User: The target is the acyl-CoA thioester hydrolase YbgC from Planctomycetota: MSTEHFPQNVTVDSNTTQIVPRYVETDQGGVVHHTVYPIYFEVGRTELLRDNGLAYSELEKAGVFFVVSDMTVKYRRPAFYDEKLLLITTCTKTTNARVEHHYELKRAETGVTLAEGTTTLACIDKQGKVCRMPEFMFPED

The starting nanobody, numbered sequentially along its chain, is: QLQLVESGGGLVQAGGSMRLSCAASRNVKSYVVGWHRQAPGKQRELVAKILLDIPMYADSVKGRFTISRDNTKNTVYLQMNSLKVEDTAVYYCAAARLMSSKAYWGQGTQVTVSS

The two are predicted to dock like this:
Amino acid sequence: MSTEHFPQNVTVDSNTTQIVPRYVETDQGGVVHHTVYPIYFEVGRTELLRDNGLAYSELEKAGVFFVVSDMTVKYRRPAFYDEKLLLITTCTKTTNARVEHHYELKRAETGVTLAEGTTTLACIDKQGKVCRMPEFMFPED
Amino acid sequence: QLQLVESGGGLVQAGGSMRLSCAASRNVKSYVVGWHRQAPGKQRELVAKILLDIPMYADSVKGRFTISRDNTKNTVYLQMNSLKVEDTAVYYCAAARLMSSKAYWGQGTQVTVSS
Repeated sequence: MSTEHFPQNVTVDSNTTQIVPRYVETDQGGVVHHTVYPIYFEVGRTELLRDNGLAYSELEKAGVFFVVSDMTVKYRRPAFYDEKLLLITTCTKTTNARVEHHYELKRAETGVTLAEGTTTLACIDKQGKVCRMPEFMFPED
Repeated sequence: QLQLVESGGGLVQAGGSMRLSCAASRNVKSYVVGWHRQAPGKQRELVAKILLDIPMYADSVKGRFTISRDNTKNTVYLQMNSLKVEDTAVYYCAAARLMSSKAYWGQGTQVTVSS
């Protein structure tokens, strides 16, 4: 159905995702709660993988799972209920067992950076042991 | 390092079929391989790609085009059916590793669909 998500290149290392904060994500004053940003990050990296032609759910069916081993969030300015935000997600490094992403969340209207962050995903198998990713997921030596 | 050579283009009447081939200089099983096209005066657009035998298609070609590969020949195919005049373009094969901004490109093959 949606051609909006069909990328212009066979692979990409970054994407931009629109986020509009919902009421449940904010405190009484309409400010996005500090604990919500990892959820936005997950949306961003999920969509980046889809832009590359794969979904985490397909990897999971093949027995390949990812968990967040490390995360950072830097809060610069508040994000508000019902405003348009742009999340820029970039895959910054891939090894045989880890994937690193950088996130930049901006207010769409002004371009001002509201938050930044990083995640490191570790590849694990069904038993929860760290494992090697499929070869197509990391660079050639 | 990786070389891609397209073939199979040419002239075809609307409603017809054509199969493009992308021959790779080595195994591309671990690559995302796809077909882009560029019509005169238009921007290049991705029309199909394949990863792990999972194809994806642009809406404009879905149901008409089929991407596939033969790993024994290091070749990726684009079967184009029910061709339309608007499918006229130079078709390029591209291959890249997942989440890379860099891709290998072929030289292109012309497809012309006449009414």

Reply: All structures and binding outcomes here are computed, not measured.

User: Does A96→H improve or worsen predicted binding?

Reply: It worsens it. The binder's A96, in CDR3, rests against target T11, and with histidine the binder cannot be placed reliably. The ring may be too bulky for this spot, so alanine stays.

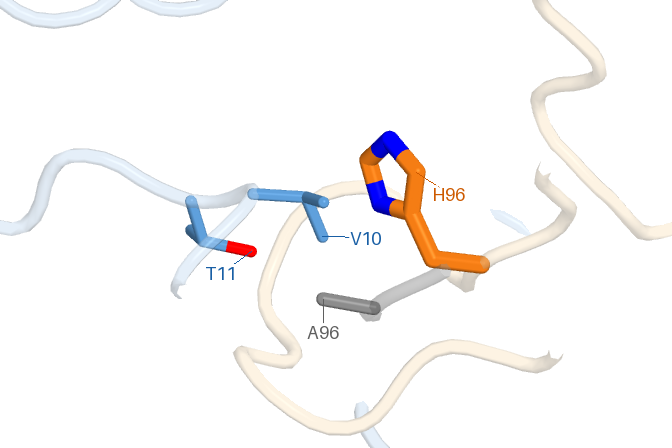
A96→H, with the old side chain gray, the new one orange, and target V10 and T11 blue. Dashes in these pictures mark polar contacts in a single prediction; the text goes by what most predictions agree on, which may be fewer bonds.

User: Is the effect of M56→R on modelled affinity positive, negative, or null?

Reply: Positive, so the edit is carried forward. This CDR2 residue lies against target F6 and G53 either way. Binder I54 gains contact with target E58, while binder L46 loses target P7. A positive charge may suit the neighborhood of the acidic E58.

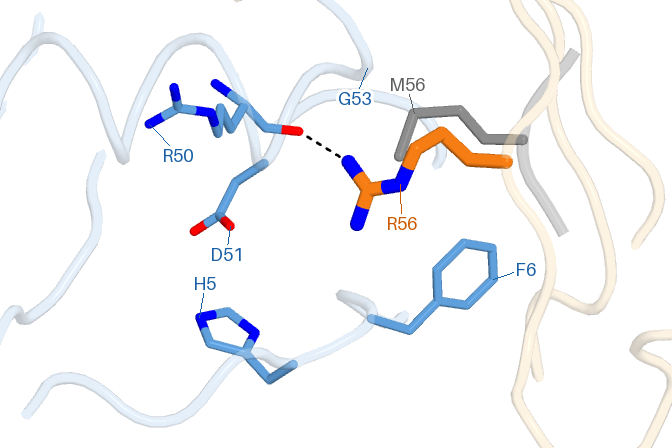
M56→R beside target F6, D51 and G53.

User: After K49→E, how well is this binder expected to bind?

Reply: Far less well than before. In CDR2, K49 hydrogen-bonds to the backbone of target V10 and D51, whereas the glutamate candidate has no dependable binding position. Glutamate cannot donate those bonds and may be repelled by target D51, so lysine stays.

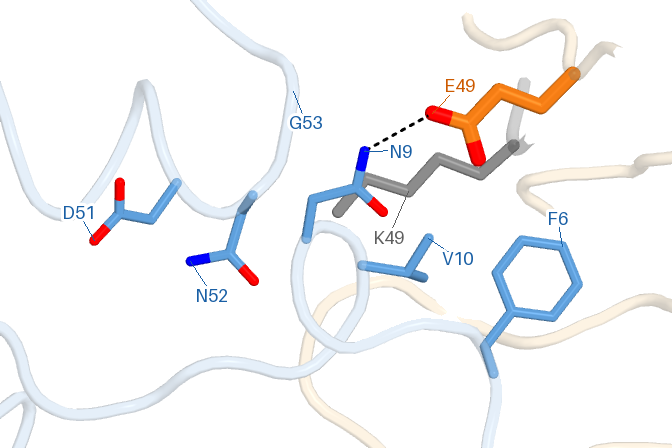
K49→E among target V10, D51 and N52.

User: Can you tell me whether L98→F improves or worsens binding?

Reply: It is predicted to worsen it, so leucine stays. This CDR3 residue nestles against target L49, N52, F136 and M137, and its backbone hydrogen-bonds to that of F136. Phenylalanine keeps those neighbors and adds target L54 but loses the bond, perhaps because its ring shifts the loop.

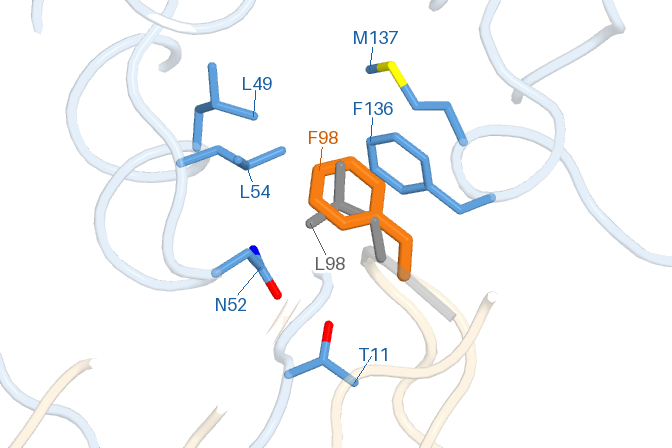
L98→F with target L49, N52, L54, F136 and M137.

User: Is the computed effect of L51→D positive, negative, or null?

Reply: Strongly negative, and the edit is dropped. The binder's L51, in CDR2, touches target L54 and F136, and with aspartate no convincing complex emerges. Burying a charge against these hydrophobic residues is probably costly.

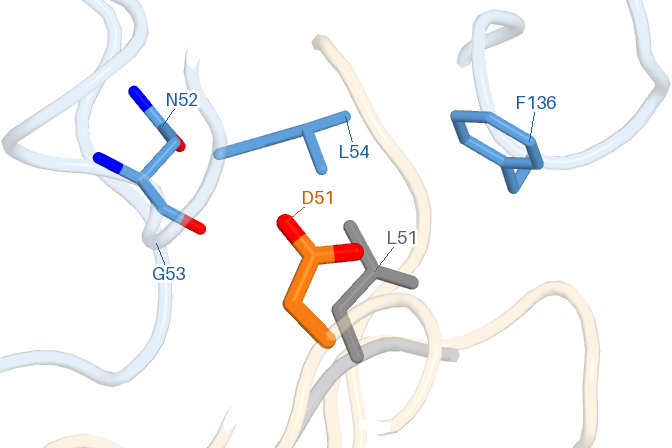
L51→D laid onto the earlier design's pose, near target L54 and F136.

User: After L51→V, how well does the binder bind?

Reply: Far better, by prediction, making this the best design so far. Valine keeps the contacts with target L54 and F136. Binder L52 now reaches target L59 and A62, and binder S30 trades contact with F136 for a hydrogen bond to target E135. The smaller hydrophobic side chain may let CDR2 settle closer.

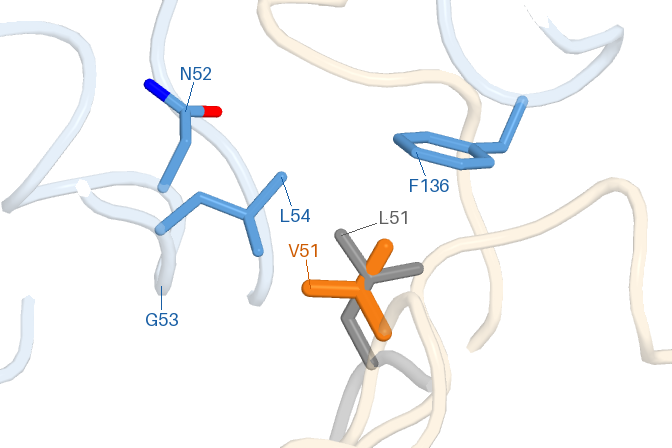
L51→V near target L54 and F136.

User: Does S30→N improve or worsen modelled binding?

Reply: Neither; it looks neutral, and serine stays. Asparagine at this CDR1 position still touches target E135 but lacks serine's hydrogen bond to it, suggesting that the bond contributes little.

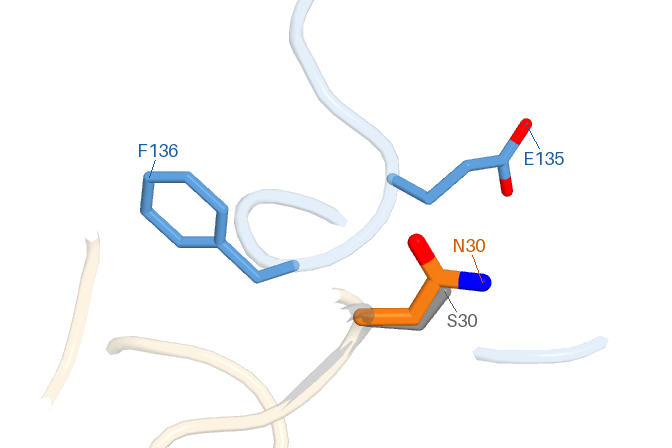
S30→N beside target E135 and F136.

User: Is the effect of S100→L on predicted affinity positive, negative, or null?

Reply: Null, so serine stays. This CDR3 residue's backbone hydrogen bond moves from target T11 to D13, and leucine lies against target D13, C91, K93 and T94. Losses elsewhere, including binder A96 against target T11 and binder M99 against target L48, may offset the gains.

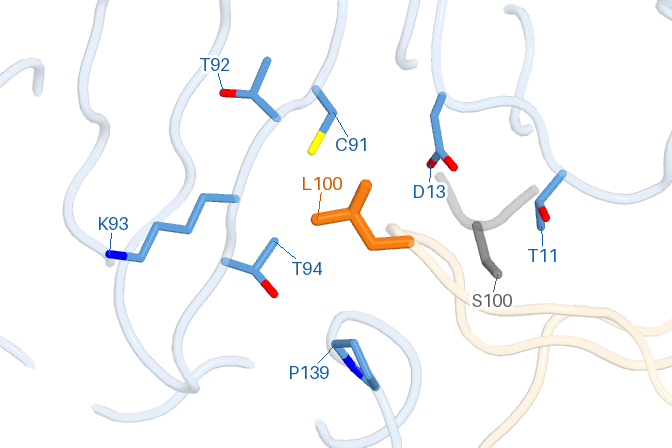
S100→L with target T11, D13, C91, K93 and T94.

User: After R26→N, how well is the binder expected to bind?

Reply: Probably about as well as before, so arginine stays. In CDR1, R26 forms a salt bridge with target E140, while asparagine makes no lasting contact. The bridge seems dispensable, as charge pairs exposed to water often are.

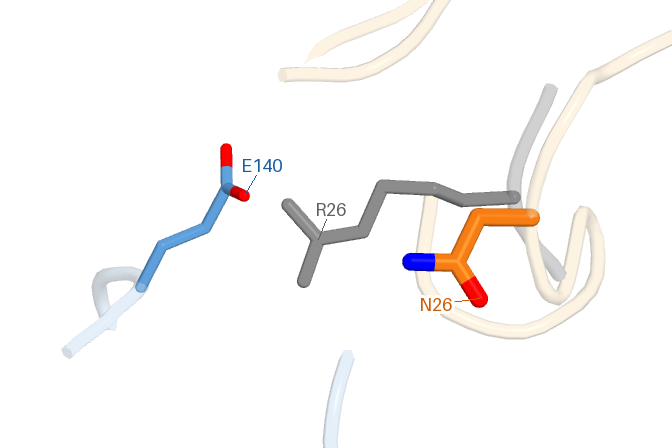
R26→N with target E140.

User: Does L98→I improve or worsen predicted binding?

Reply: It worsens it, and leucine stays. Isoleucine swaps target L49 for L54 and, like phenylalanine, loses the backbone bond to target F136. Binder L52 also loses target L59 and A62. Both replacements are hydrophobic, so leucine's particular shape appears to matter.

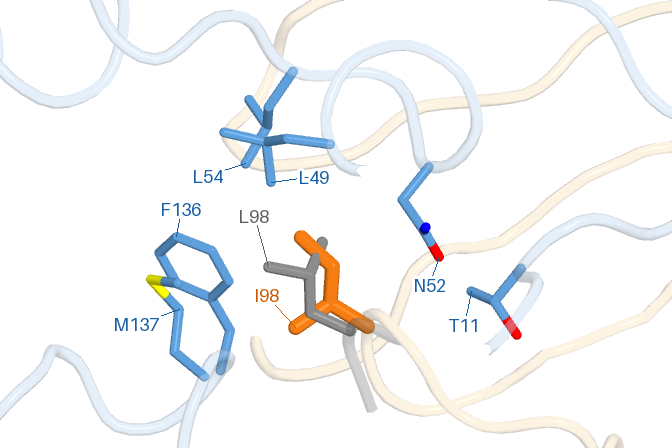
L98→I among target L49, L54, F136 and M137.

User: Is the computed effect of L52→Y positive, negative, or null?

Reply: Strongly negative, so the edit is dropped. The binder's L52, in CDR2, fits against target L54, L59, A62 and F136. Tyrosine retains only F136, and binder V51 loses its own contact with that residue. The larger, more polar ring probably cannot fit this hydrophobic patch.

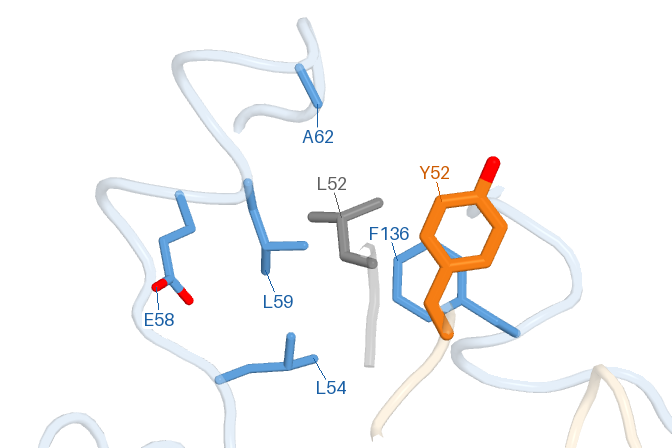
L52→Y with target L54, L59, A62 and F136.

User: After S30→A, how well does the binder bind?

Reply: About as well as before, by prediction, so serine stays. Alanine still touches target E135 without the hydrogen bond. This matches the asparagine result and suggests that the bond does not explain the benefit of L51→V.

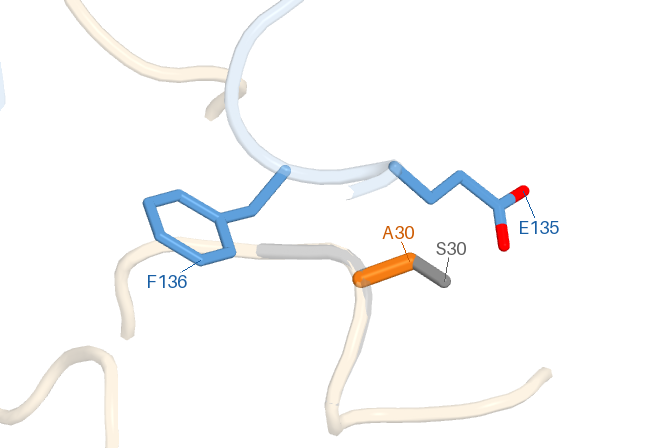
S30→A beside target E135 and F136.

User: Can you tell me whether M99→Y improves or worsens binding?

Reply: It is predicted to improve it, and this candidate becomes the best design so far. In CDR3, methionine contacts target L48, L49 and C91. Tyrosine gives up L49 but reaches target T94 and V99, while keeping the backbone hydrogen bond to target N52. Its ring may fill this largely hydrophobic site more fully.

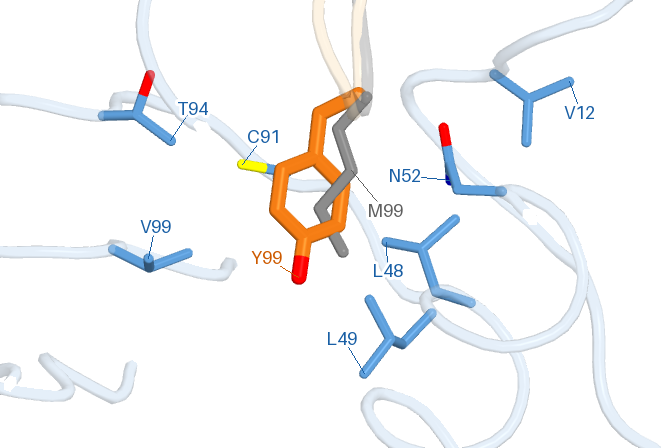
M99→Y among target L48, N52, C91, T94 and V99.

User: Is the effect of R97→L on modelled affinity positive, negative, or null?

Reply: Negative, so arginine stays. In CDR3, R97 hydrogen-bonds to the backbone of target E135 and F138 and lies along F136, P139 and E140. Leucine keeps only P139 and adds a backbone bond to target T11, while binder R26 and Y31 lose their hold on E140. The likely cause is a side chain that cannot donate hydrogen bonds.

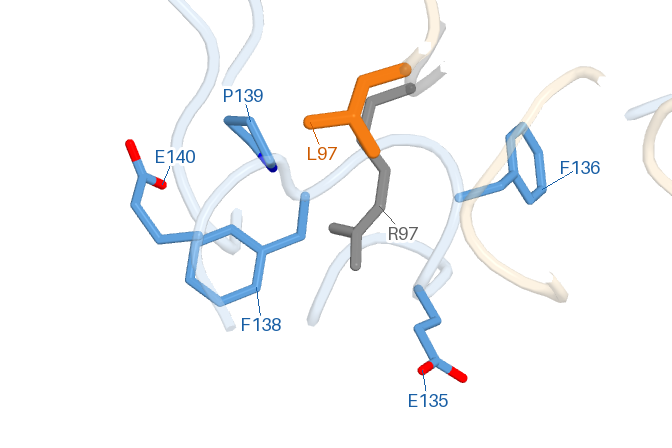
R97→L with target E135, F138, P139 and E140.

User: After R97→Y, how well is the binder expected to bind?

Reply: Probably less well than before, and this edit is dropped too. Tyrosine makes the same contacts as leucine, with the same losses around target E140. Its bulk and hydroxyl apparently cannot replace a flexible, positively charged side chain.

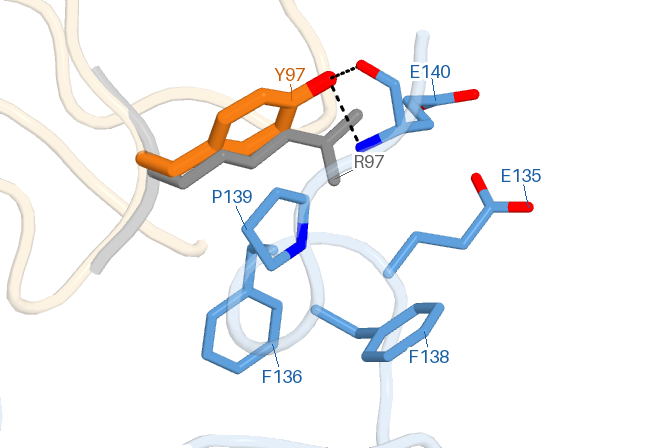
R97→Y with target E135, F138, P139 and E140.

User: Does R97→K improve or worsen predicted binding?

Reply: Neither; it looks neutral, and arginine stays. Lysine keeps the bond to the backbone of target E135, touches F136, F138 and E140, and gains the backbone bond to target T11. The bond to F138 is lost, as is binder Y104's bond to E140. Set beside leucine and tyrosine, this suggests that a long, positive hydrogen-bond donor is what counts.

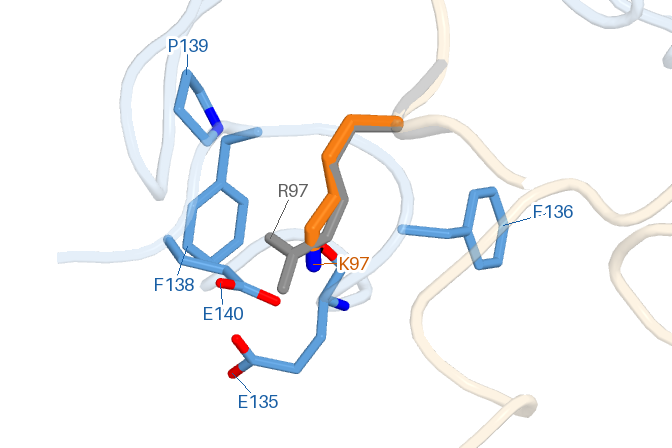
R97→K with target E135, F136, F138 and E140.

User: Which design is best overall?

Reply: The one carrying L51→V + M56→R + M99→Y, which is predicted to bind far better than the start. Its interface is modelled with confidence and includes a salt bridge from binder R56 to target E58.

Its sequence is: QLQLVESGGGLVQAGGSMRLSCAASRNVKSYVVGWHRQAPGKQRELVAKIVLDIPRYADSVKGRFTISRDNTKNTVYLQMNSLKVEDTAVYYCAAARLYSSKAYWGQGTQVTVSS

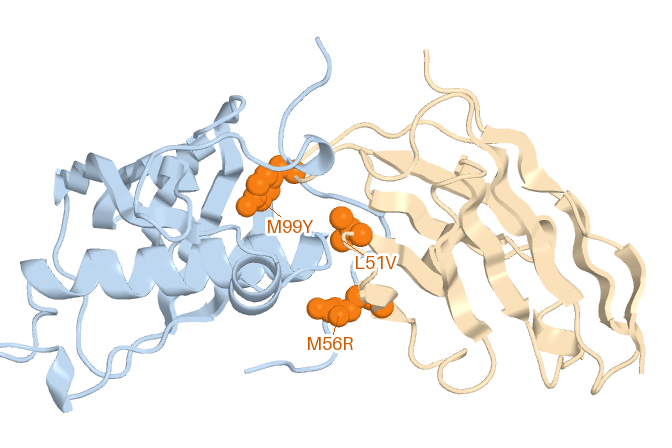
The whole final complex, with the target pale blue, the binder pale orange and the side chains that differ from the start as orange spheres.

User: What does this target want from a binder?

Reply: The predictions favor closely fitted hydrophobic side chains around target L54 and F136: valine at binder position 51 and leucines at 52 and 98, the last with its backbone bonded to F136. They also favor tyrosine at binder position 99, against target L48, C91, T94 and V99.

Around that core they favor positive residues on the binder: lysine at 49 for the backbone of target V10 and D51, arginine at 56 near target E58, and arginine or lysine at 97 for the target stretch from E135 to E140. Binder positions 26, 30 and 100 tolerate the edits tried, with no predicted gain.

The predictions argue against acidic residues at binder positions 49 and 51, histidine at 96, tyrosine at 52, phenylalanine or isoleucine at 98, and uncharged side chains at 97.